# Nanobody mutations against a Nitrospirota TonB family protein

The target was a TonB family protein from Nitrospirota: MEDDDVDMLPEVHVHGLRLHAGQQRRPIPLRMPLPTIPPSLRGEPLDAWMRVRFLVKATGEATMVVLEPTDHRELTLAAVDVLERWTFLPQMDGDTPVDGELTVKIHFRTP

The starting nanobody, numbered sequentially along its chain, was: DVQLQASGGGSVQAGGSLRLSCVASQNISIFEQMGWYRQVPGSQRERVALILNDLPLAAGSVEGRFTISRDNAKNSIYLQMNNLKPEDSAVYYCRAVRTEIYWGQGTQVTVSS

The two are predicted to dock like this:
Amino acid sequence: MEDDDVDMLPEVHVHGLRLHAGQQRRPIPLRMPLPTIPPSLRGEPLDAWMRVRFLVKATGEATMVVLEPTDHRELTLAAVDVLERWTFLPQMDGDTPVDGELTVKIHFRTP
Amino acid sequence: DVQLQASGGGSVQAGGSLRLSCVASQNISIFEQMGWYRQVPGSQRERVALILNDLPLAAGSVEGRFTISRDNAKNSIYLQMNNLKPEDSAVYYCRAVRTEIYWGQGTQVTVSS
């Protein structure tokens, strides 16, 4: 009965967060609220993505810039509202915080 | 140093139109994102419209009524506001982003019923 209450769950995947061995430490997200798919886009299969860049100051203050929006304007706007609330640890040069940036791809997919 | 100067606000009756302008002190082609935000006292600034290179996006609450545009030759972006409503009354700010965020000083829009 509990499974009958949820026929479809929206999936949101974020790419580009992995650190690799030998790479300089990039900004690290602390809080990453994920966008919800707008009601107008539910009930149809969705396979969309966007690319965003976070400009993260040494203080941890961040600014989000959309590099490539989704092909669904309402989805892009909903995502921007949420992505602007992400928080970060700054990029580090040894023990010293420095300005840095992080680019991620966000994939919106429903079955 | 980049400075943004917003202008074009004023008082208008509901149903009227206004056109806001934002002039940059430098070539605006360097910005990856520009936009218009608005704020009423006691609230956070809310996004009204963005322009991503050549792609204008308006918030759902103003879609069909407000249009953002860019004129690189005049180092300006604009917000054409049509069918204005009293709830559109606010201070409107332009914003530009490249490696830093730049804000204009704001221009007051007042819509009377």

All structures and binding outcomes here came from computation, not measurement.

## L57E

The predicted effect of L57E on binding was detrimental. The CDR2 leucine had packed against R73 in a target helix, and the glutamate variant could not be placed reliably. Although glutamate can pair with arginine, the nonpolar contact was probably worth more here.

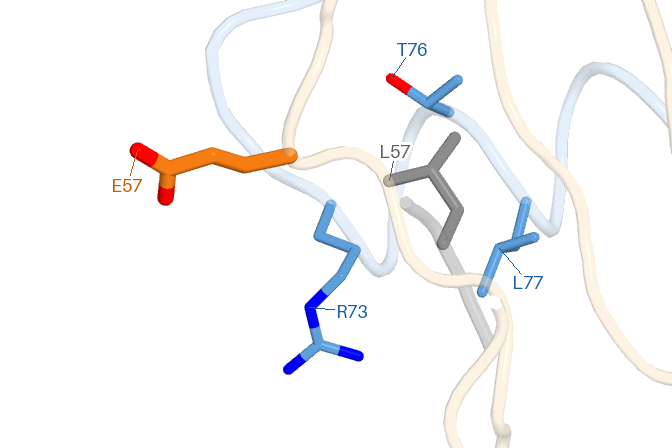
L57E laid onto the earlier pose beside target R73, T76 and L77, with the old side chain gray, the new one orange and target residues blue. Dashes in these pictures mark polar contacts in a single prediction; a bond that most other predictions lack is treated as absent in the text.

## Q33F

Modelled binding after Q33F was worse than that of the current lead, still the starting design. This CDR1 glutamine had hydrogen-bonded to the backbone of target V66, in a strand. A phenylalanine side chain cannot make that bond, which may be why no convincing complex emerged.

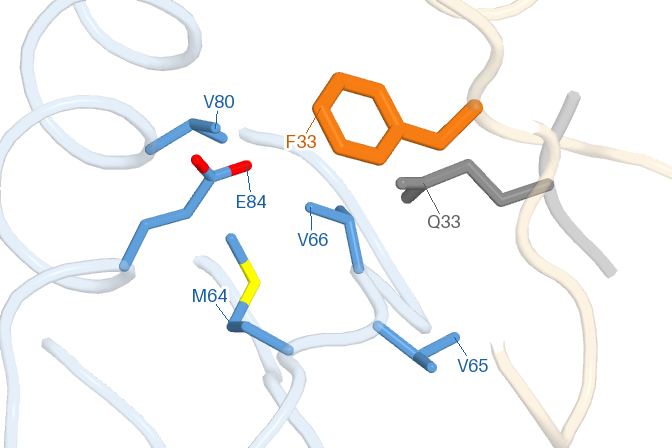
Q33F with target M64, V65, V66, V80 and E84.

## T99M

The T99M form was predicted to perform on a par with the current lead. Threonine and methionine alike only grazed target L55 from CDR3, so the longer side chain apparently found nothing more to grip.

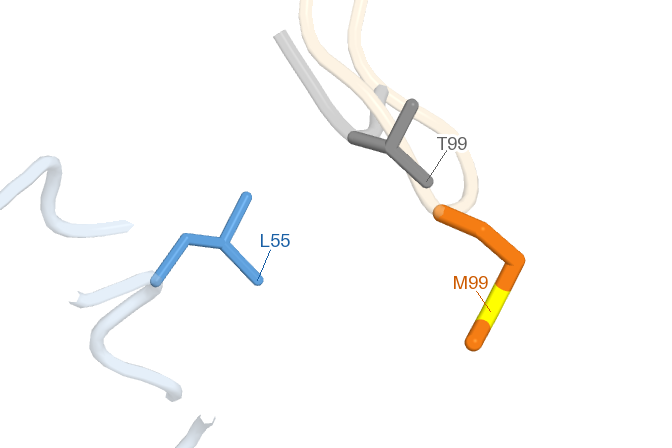
T99M with target L55.

## V97T

The computed effect of V97T was neutral. In CDR3, threonine packed against target V65 as the similarly shaped valine had. Binder L57 also picked up a contact with target L77, but with no net gain the lead kept valine.

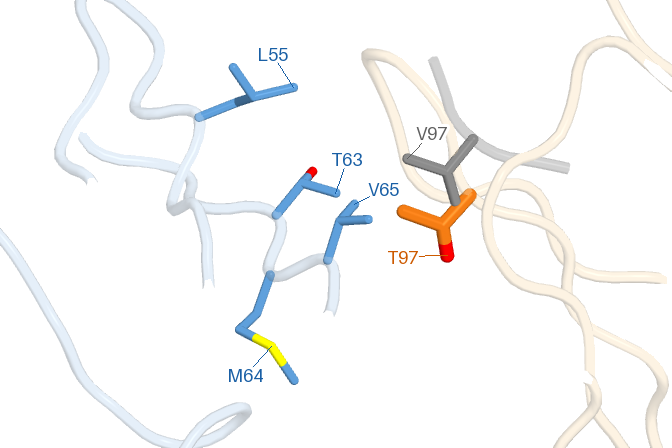
V97T with target L55, T63, M64 and V65.

## R95E

Predicted binding after R95E fell below that of the current lead. The CDR3 arginine had only brushed target T63, yet reversing its charge left no dependable pose. So slight a contact did not explain the loss.

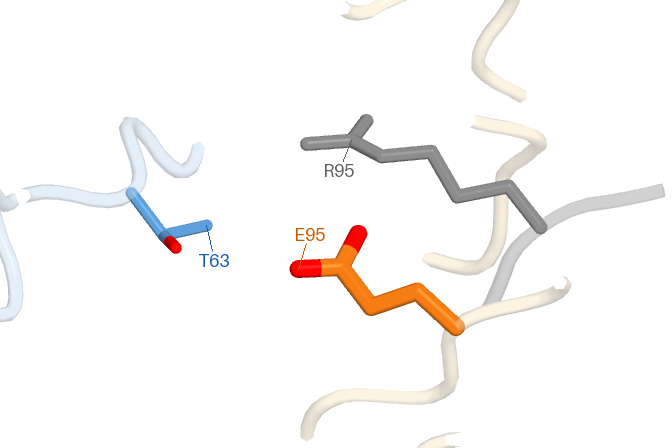
R95E with target T63.

## Q33H, L52D, A59M and R98V

This variant was predicted to perform worse than the current lead. Its placement was uncertain. It replaced the glutamine bonded to target V66 and put a charge where CDR2 L52 had packed on target V66 and P69. Either could have hurt, while binder A59 and R98 had made only marginal contacts, but the effects could not be separated.

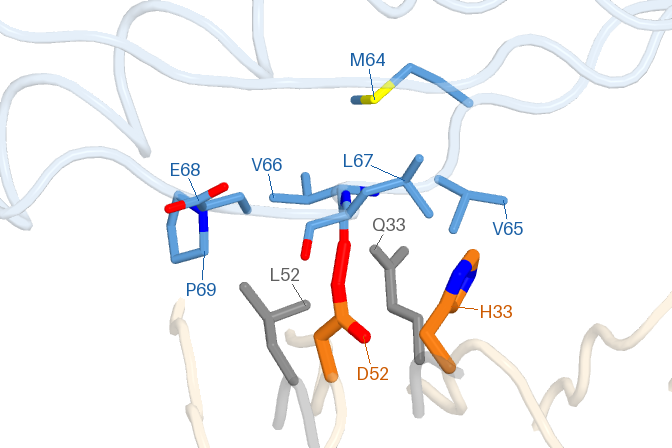
L52D and Q33H with target M64 through P69.

## E32I

The modelled effect of E32I was neutral, and the lead was unchanged. Isoleucine could not keep the salt bridge from CDR1 E32 to target R53, so that pair may have been dispensable. The variant lacked a trustworthy pose, however, leaving this reading tentative.

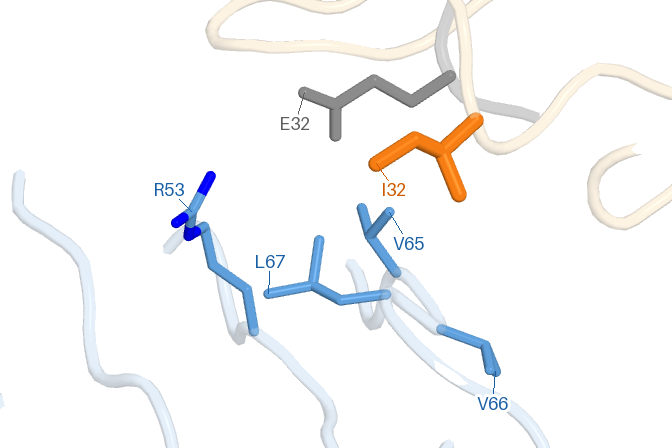
E32I with target R53, V65, V66 and L67.

## V97I

Predicted binding after V97I was far better than that of the current lead, and this variant took its place. Isoleucine still packed on target V65, and the backbone of neighboring binder R98 gained a hydrogen bond to target R53. Since the valine-sized threonine had been neutral, the extra carbon probably improved the fit and settled CDR3 against the target strands.

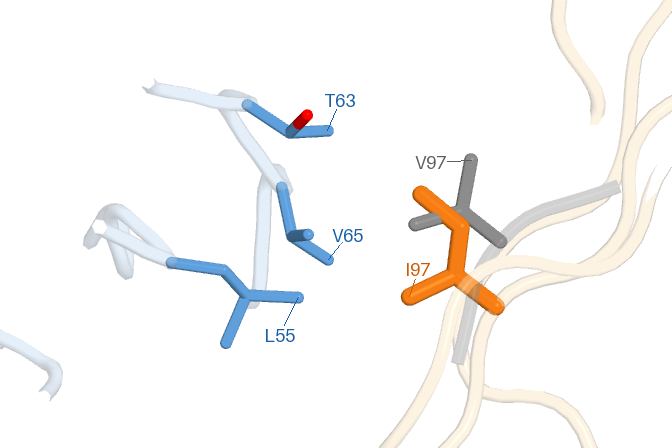
V97I with target L55, T63 and V65.

## R98I

The R98I form was expected to perform worse than the current lead. The backbone hydrogen bond to target R53 gave way to a glancing contact. Isoleucine has the same backbone groups as arginine, so the loss presumably came through a shift in the loop.

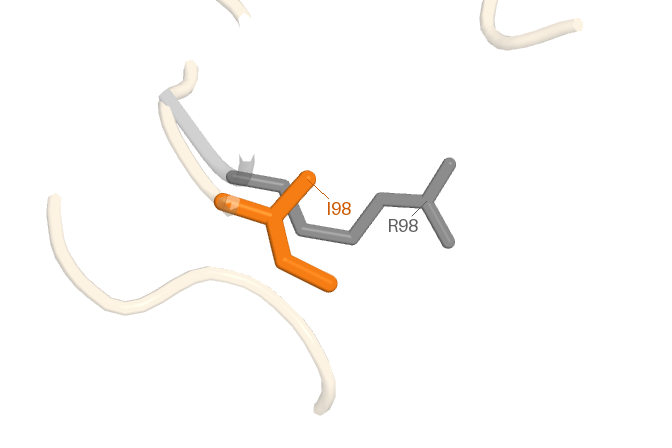
R98I, with no target residue close enough to draw.

## R98T

The predicted effect of R98T was neutral, and the lead kept arginine. Threonine preserved the backbone bond to target R53. Set beside the isoleucine result, this suggested that the bond mattered more than the positive charge, and that branching alone was no obstacle.

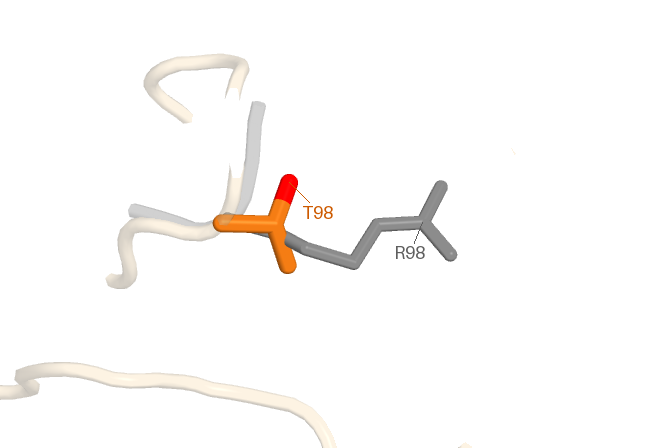
R98T, with no target residue close enough to draw.

## E32R, L55H, I97L and R98G

Computed binding after these mutations was far worse than that of the current lead. No reliable complex was found. Arginine put a like charge where binder E32 had paired with target R53, and histidine replaced the CDR2 leucine resting on target P69. The other two altered the CDR3 segment that met target V65 and R53. Any of these could have contributed.

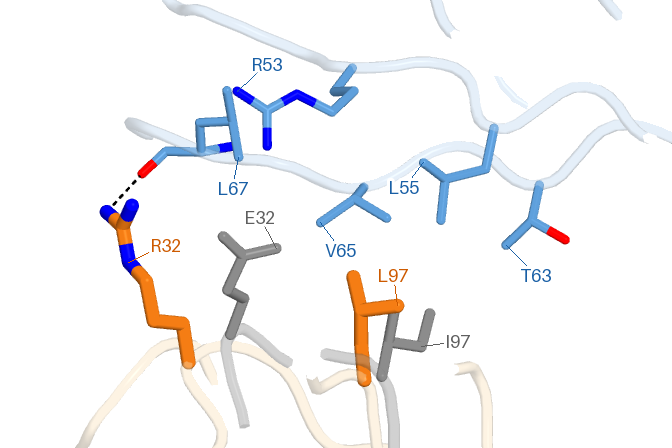
E32R and I97L with target R53, L55, T63, V65 and L67.

## L55I, L57V, T99I and I101N

This form was predicted to perform far worse than the current lead. It had no well-defined pose. The CDR2 leucines against target P69 and R73 both became beta-branched, while CDR3 I101, which had packed on target L55 and T63, became polar. Disturbed packing was a plausible cause, with peripheral binder position 99 the least likely source.

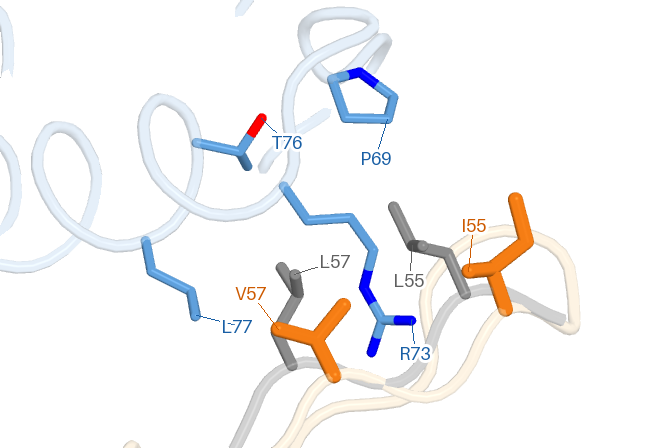
L57V and L55I with target P69, R73, T76 and L77.

## L52V

The modelled effect of L52V was favorable, and it joined V97I in the lead. Valine kept the packing on target V66 but gave up P69, while binder E32 gained packing on target L67. The shorter side chain may have let the nanobody sit closer to that strand.

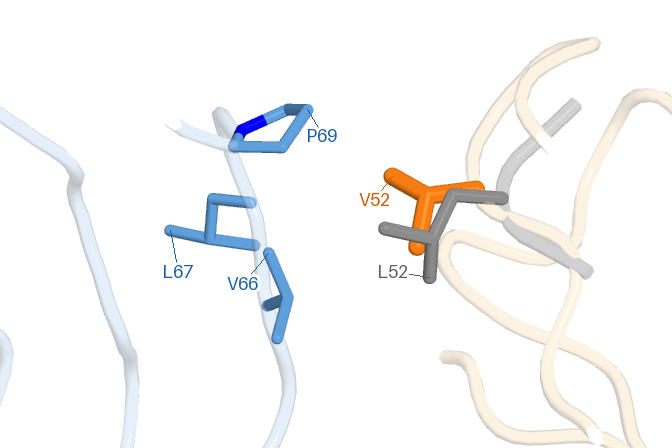
L52V with target V66, L67 and P69.

## V52D, L55G, P56L and R98L

Predicted binding after these mutations was far below that of the current lead. The complex could not be modelled with confidence. Aspartate brought charge to the contact with target V66, and glycine removed the side chain covering target P69. Both looked costly, though changes to binder P56, near target R73, and R98, bonded to target R53, could also have mattered.

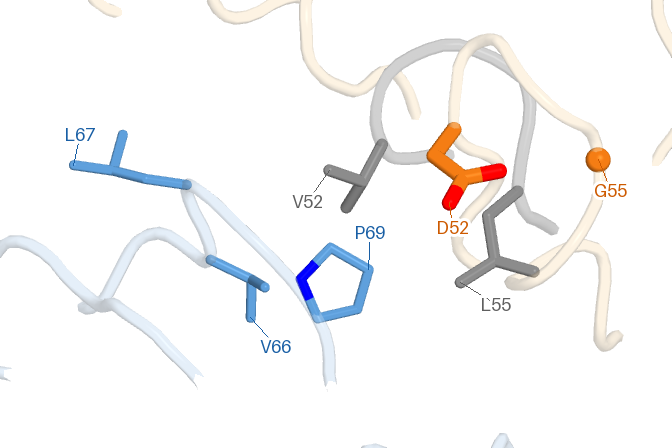
V52D and L55G with target V66, L67 and P69.

## T99S

The T99S form was computed to perform about as well as the current lead and was not adopted. Serine, like threonine and methionine, merely skimmed target L55, consistent with a tolerant position at the rim.

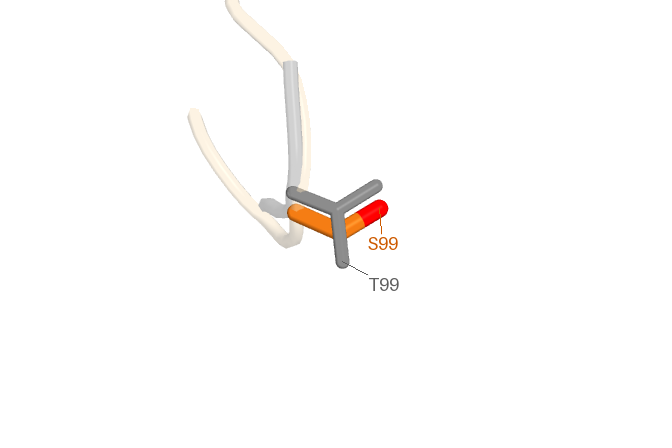
T99S, with no target residue close enough to draw.

## V52A, L55I, L57V and R95M

The predicted effect of this combination was strongly detrimental. No credible pose remained. Three mutations shortened or reshaped the CDR2 side chains lying on target V66, P69 and the helix, where binder L57 by now packed on T76 and L77. Binder R95 had only grazed target T63 and M64, so lost CDR2 packing seemed the likelier cause.

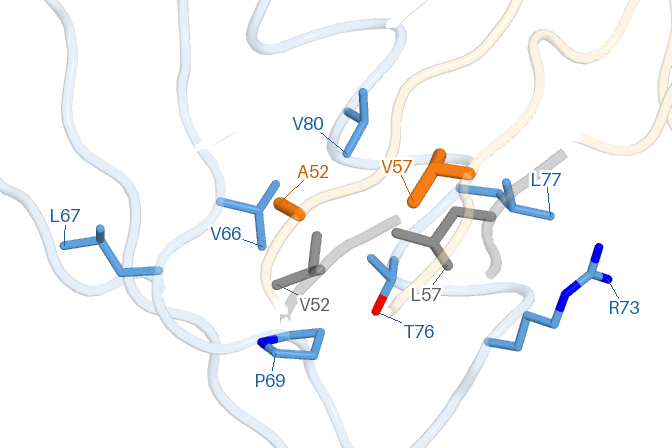
L57V and V52A with target V66, L67, P69, R73, T76, L77 and V80.

## L57V

Modelled binding after L57V alone was far worse than that of the current lead. Valine still reached target T76 but lost L77, and new packing between framework R47 and target E84 did not compensate. Together with L57E, this suggested a need for both leucine's reach and its nonpolar character. It may also partly explain the two earlier combinations containing L57V.

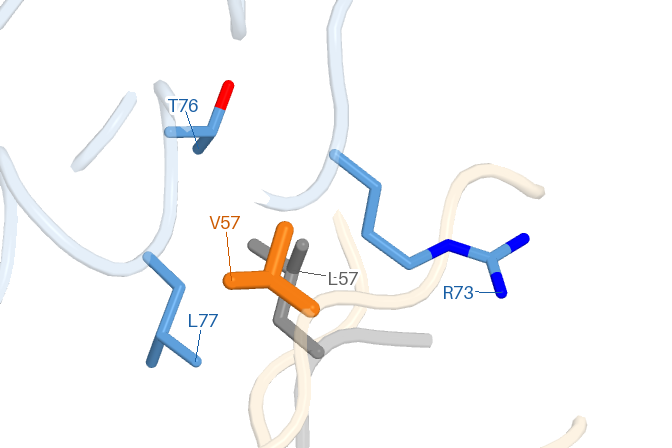
L57V with target R73, T76 and L77.

## E32L, P56G, R95Q and I101V

This form was predicted to perform better than the current lead, and all four mutations were carried forward. Binder L32 gave up the salt bridge to target R53 and packed on V65 as well as L67, a nonpolar patch suited to leucine. Binder G56 made a backbone hydrogen bond to target R73, which proline had only brushed, perhaps helped by glycine's flexibility.

Binder Q33 also gained a hydrogen bond to the backbone of target M64. Binder Q95 stayed marginal, and V101 kept the packing on target T63. No single mutation could be credited with the gain.

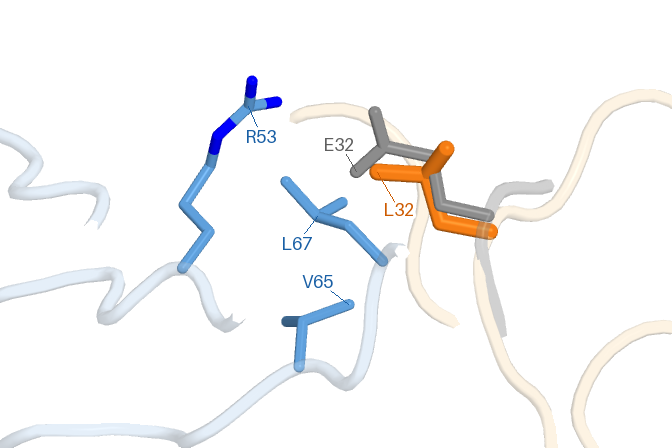
E32L with target R53, V65 and L67.

## V52T, L57F, I97T and T99R

The computed effect of these mutations was strongly detrimental. The binding mode was left unresolved. Threonines put hydroxyls into the nonpolar contacts with target V66 and V65, phenylalanine brought a bulky ring to target T76 and L77, and arginine added charge at the rim. Undoing the earlier gain at binder position 97 probably contributed, but was not tested alone.

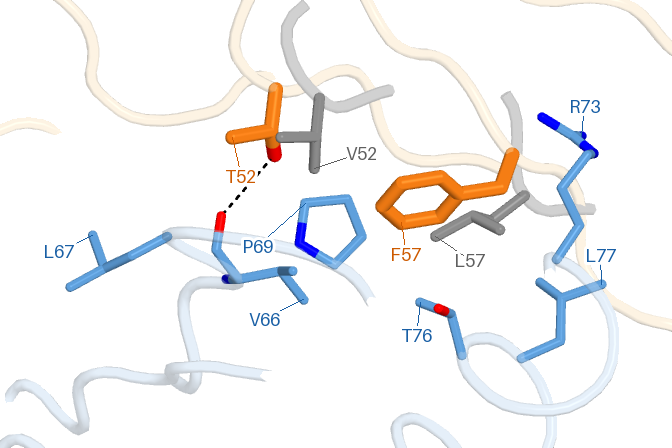
L57F and V52T with target V66, L67, P69, R73, T76 and L77.

## The best design

The best design carried E32L, L52V, P56G, R95Q, V97I and I101V. It was predicted to bind far better than the starting nanobody, with a confidently modelled interface.

Its sequence was: DVQLQASGGGSVQAGGSLRLSCVASQNISIFLQMGWYRQVPGSQRERVALIVNDLGLAAGSVEGRFTISRDNAKNSIYLQMNNLKPEDSAVYYCQAIRTEVYWGQGTQVTVSS

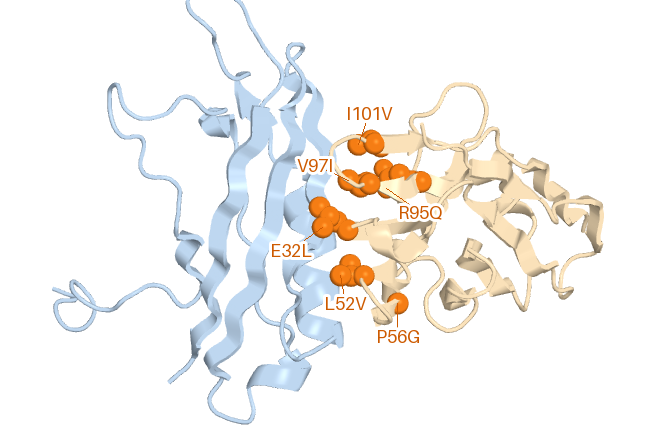
The whole final complex, with the target pale blue, the binder pale orange and side chains that differ from the start as orange spheres.

## What the predictions favored

Along the target strand from T63 to L67, the predictions favored closely fitted aliphatic side chains: binder I97 on V65 and V52 on V66, each supported by a single mutation. Binder L32 on target V65 and L67, and V101 on T63, fitted the pattern but arrived as part of a group. Binder Q33 supplied a polar amide for the backbone of target M64 and V66.

On the adjoining target loop and helix, the favored arrangement was binder L55 on P69 and R73, G56 bonding to R73 through its backbone, and a full-length L57 on T76 and L77. Framework salt bridges, from binder R47 to target D81 and E84 and from binder E63 to target R73, were present in both the starting and best designs but were never tested by mutation.

The predictions argued against shortening or charging binder L57, and against phenylalanine at binder position 33, glutamate at 95 or isoleucine at 98. Polar residues at 52 appeared only in poorer combinations, a weaker warning. Position 99 tolerated both single substitutions and offered no predicted gain.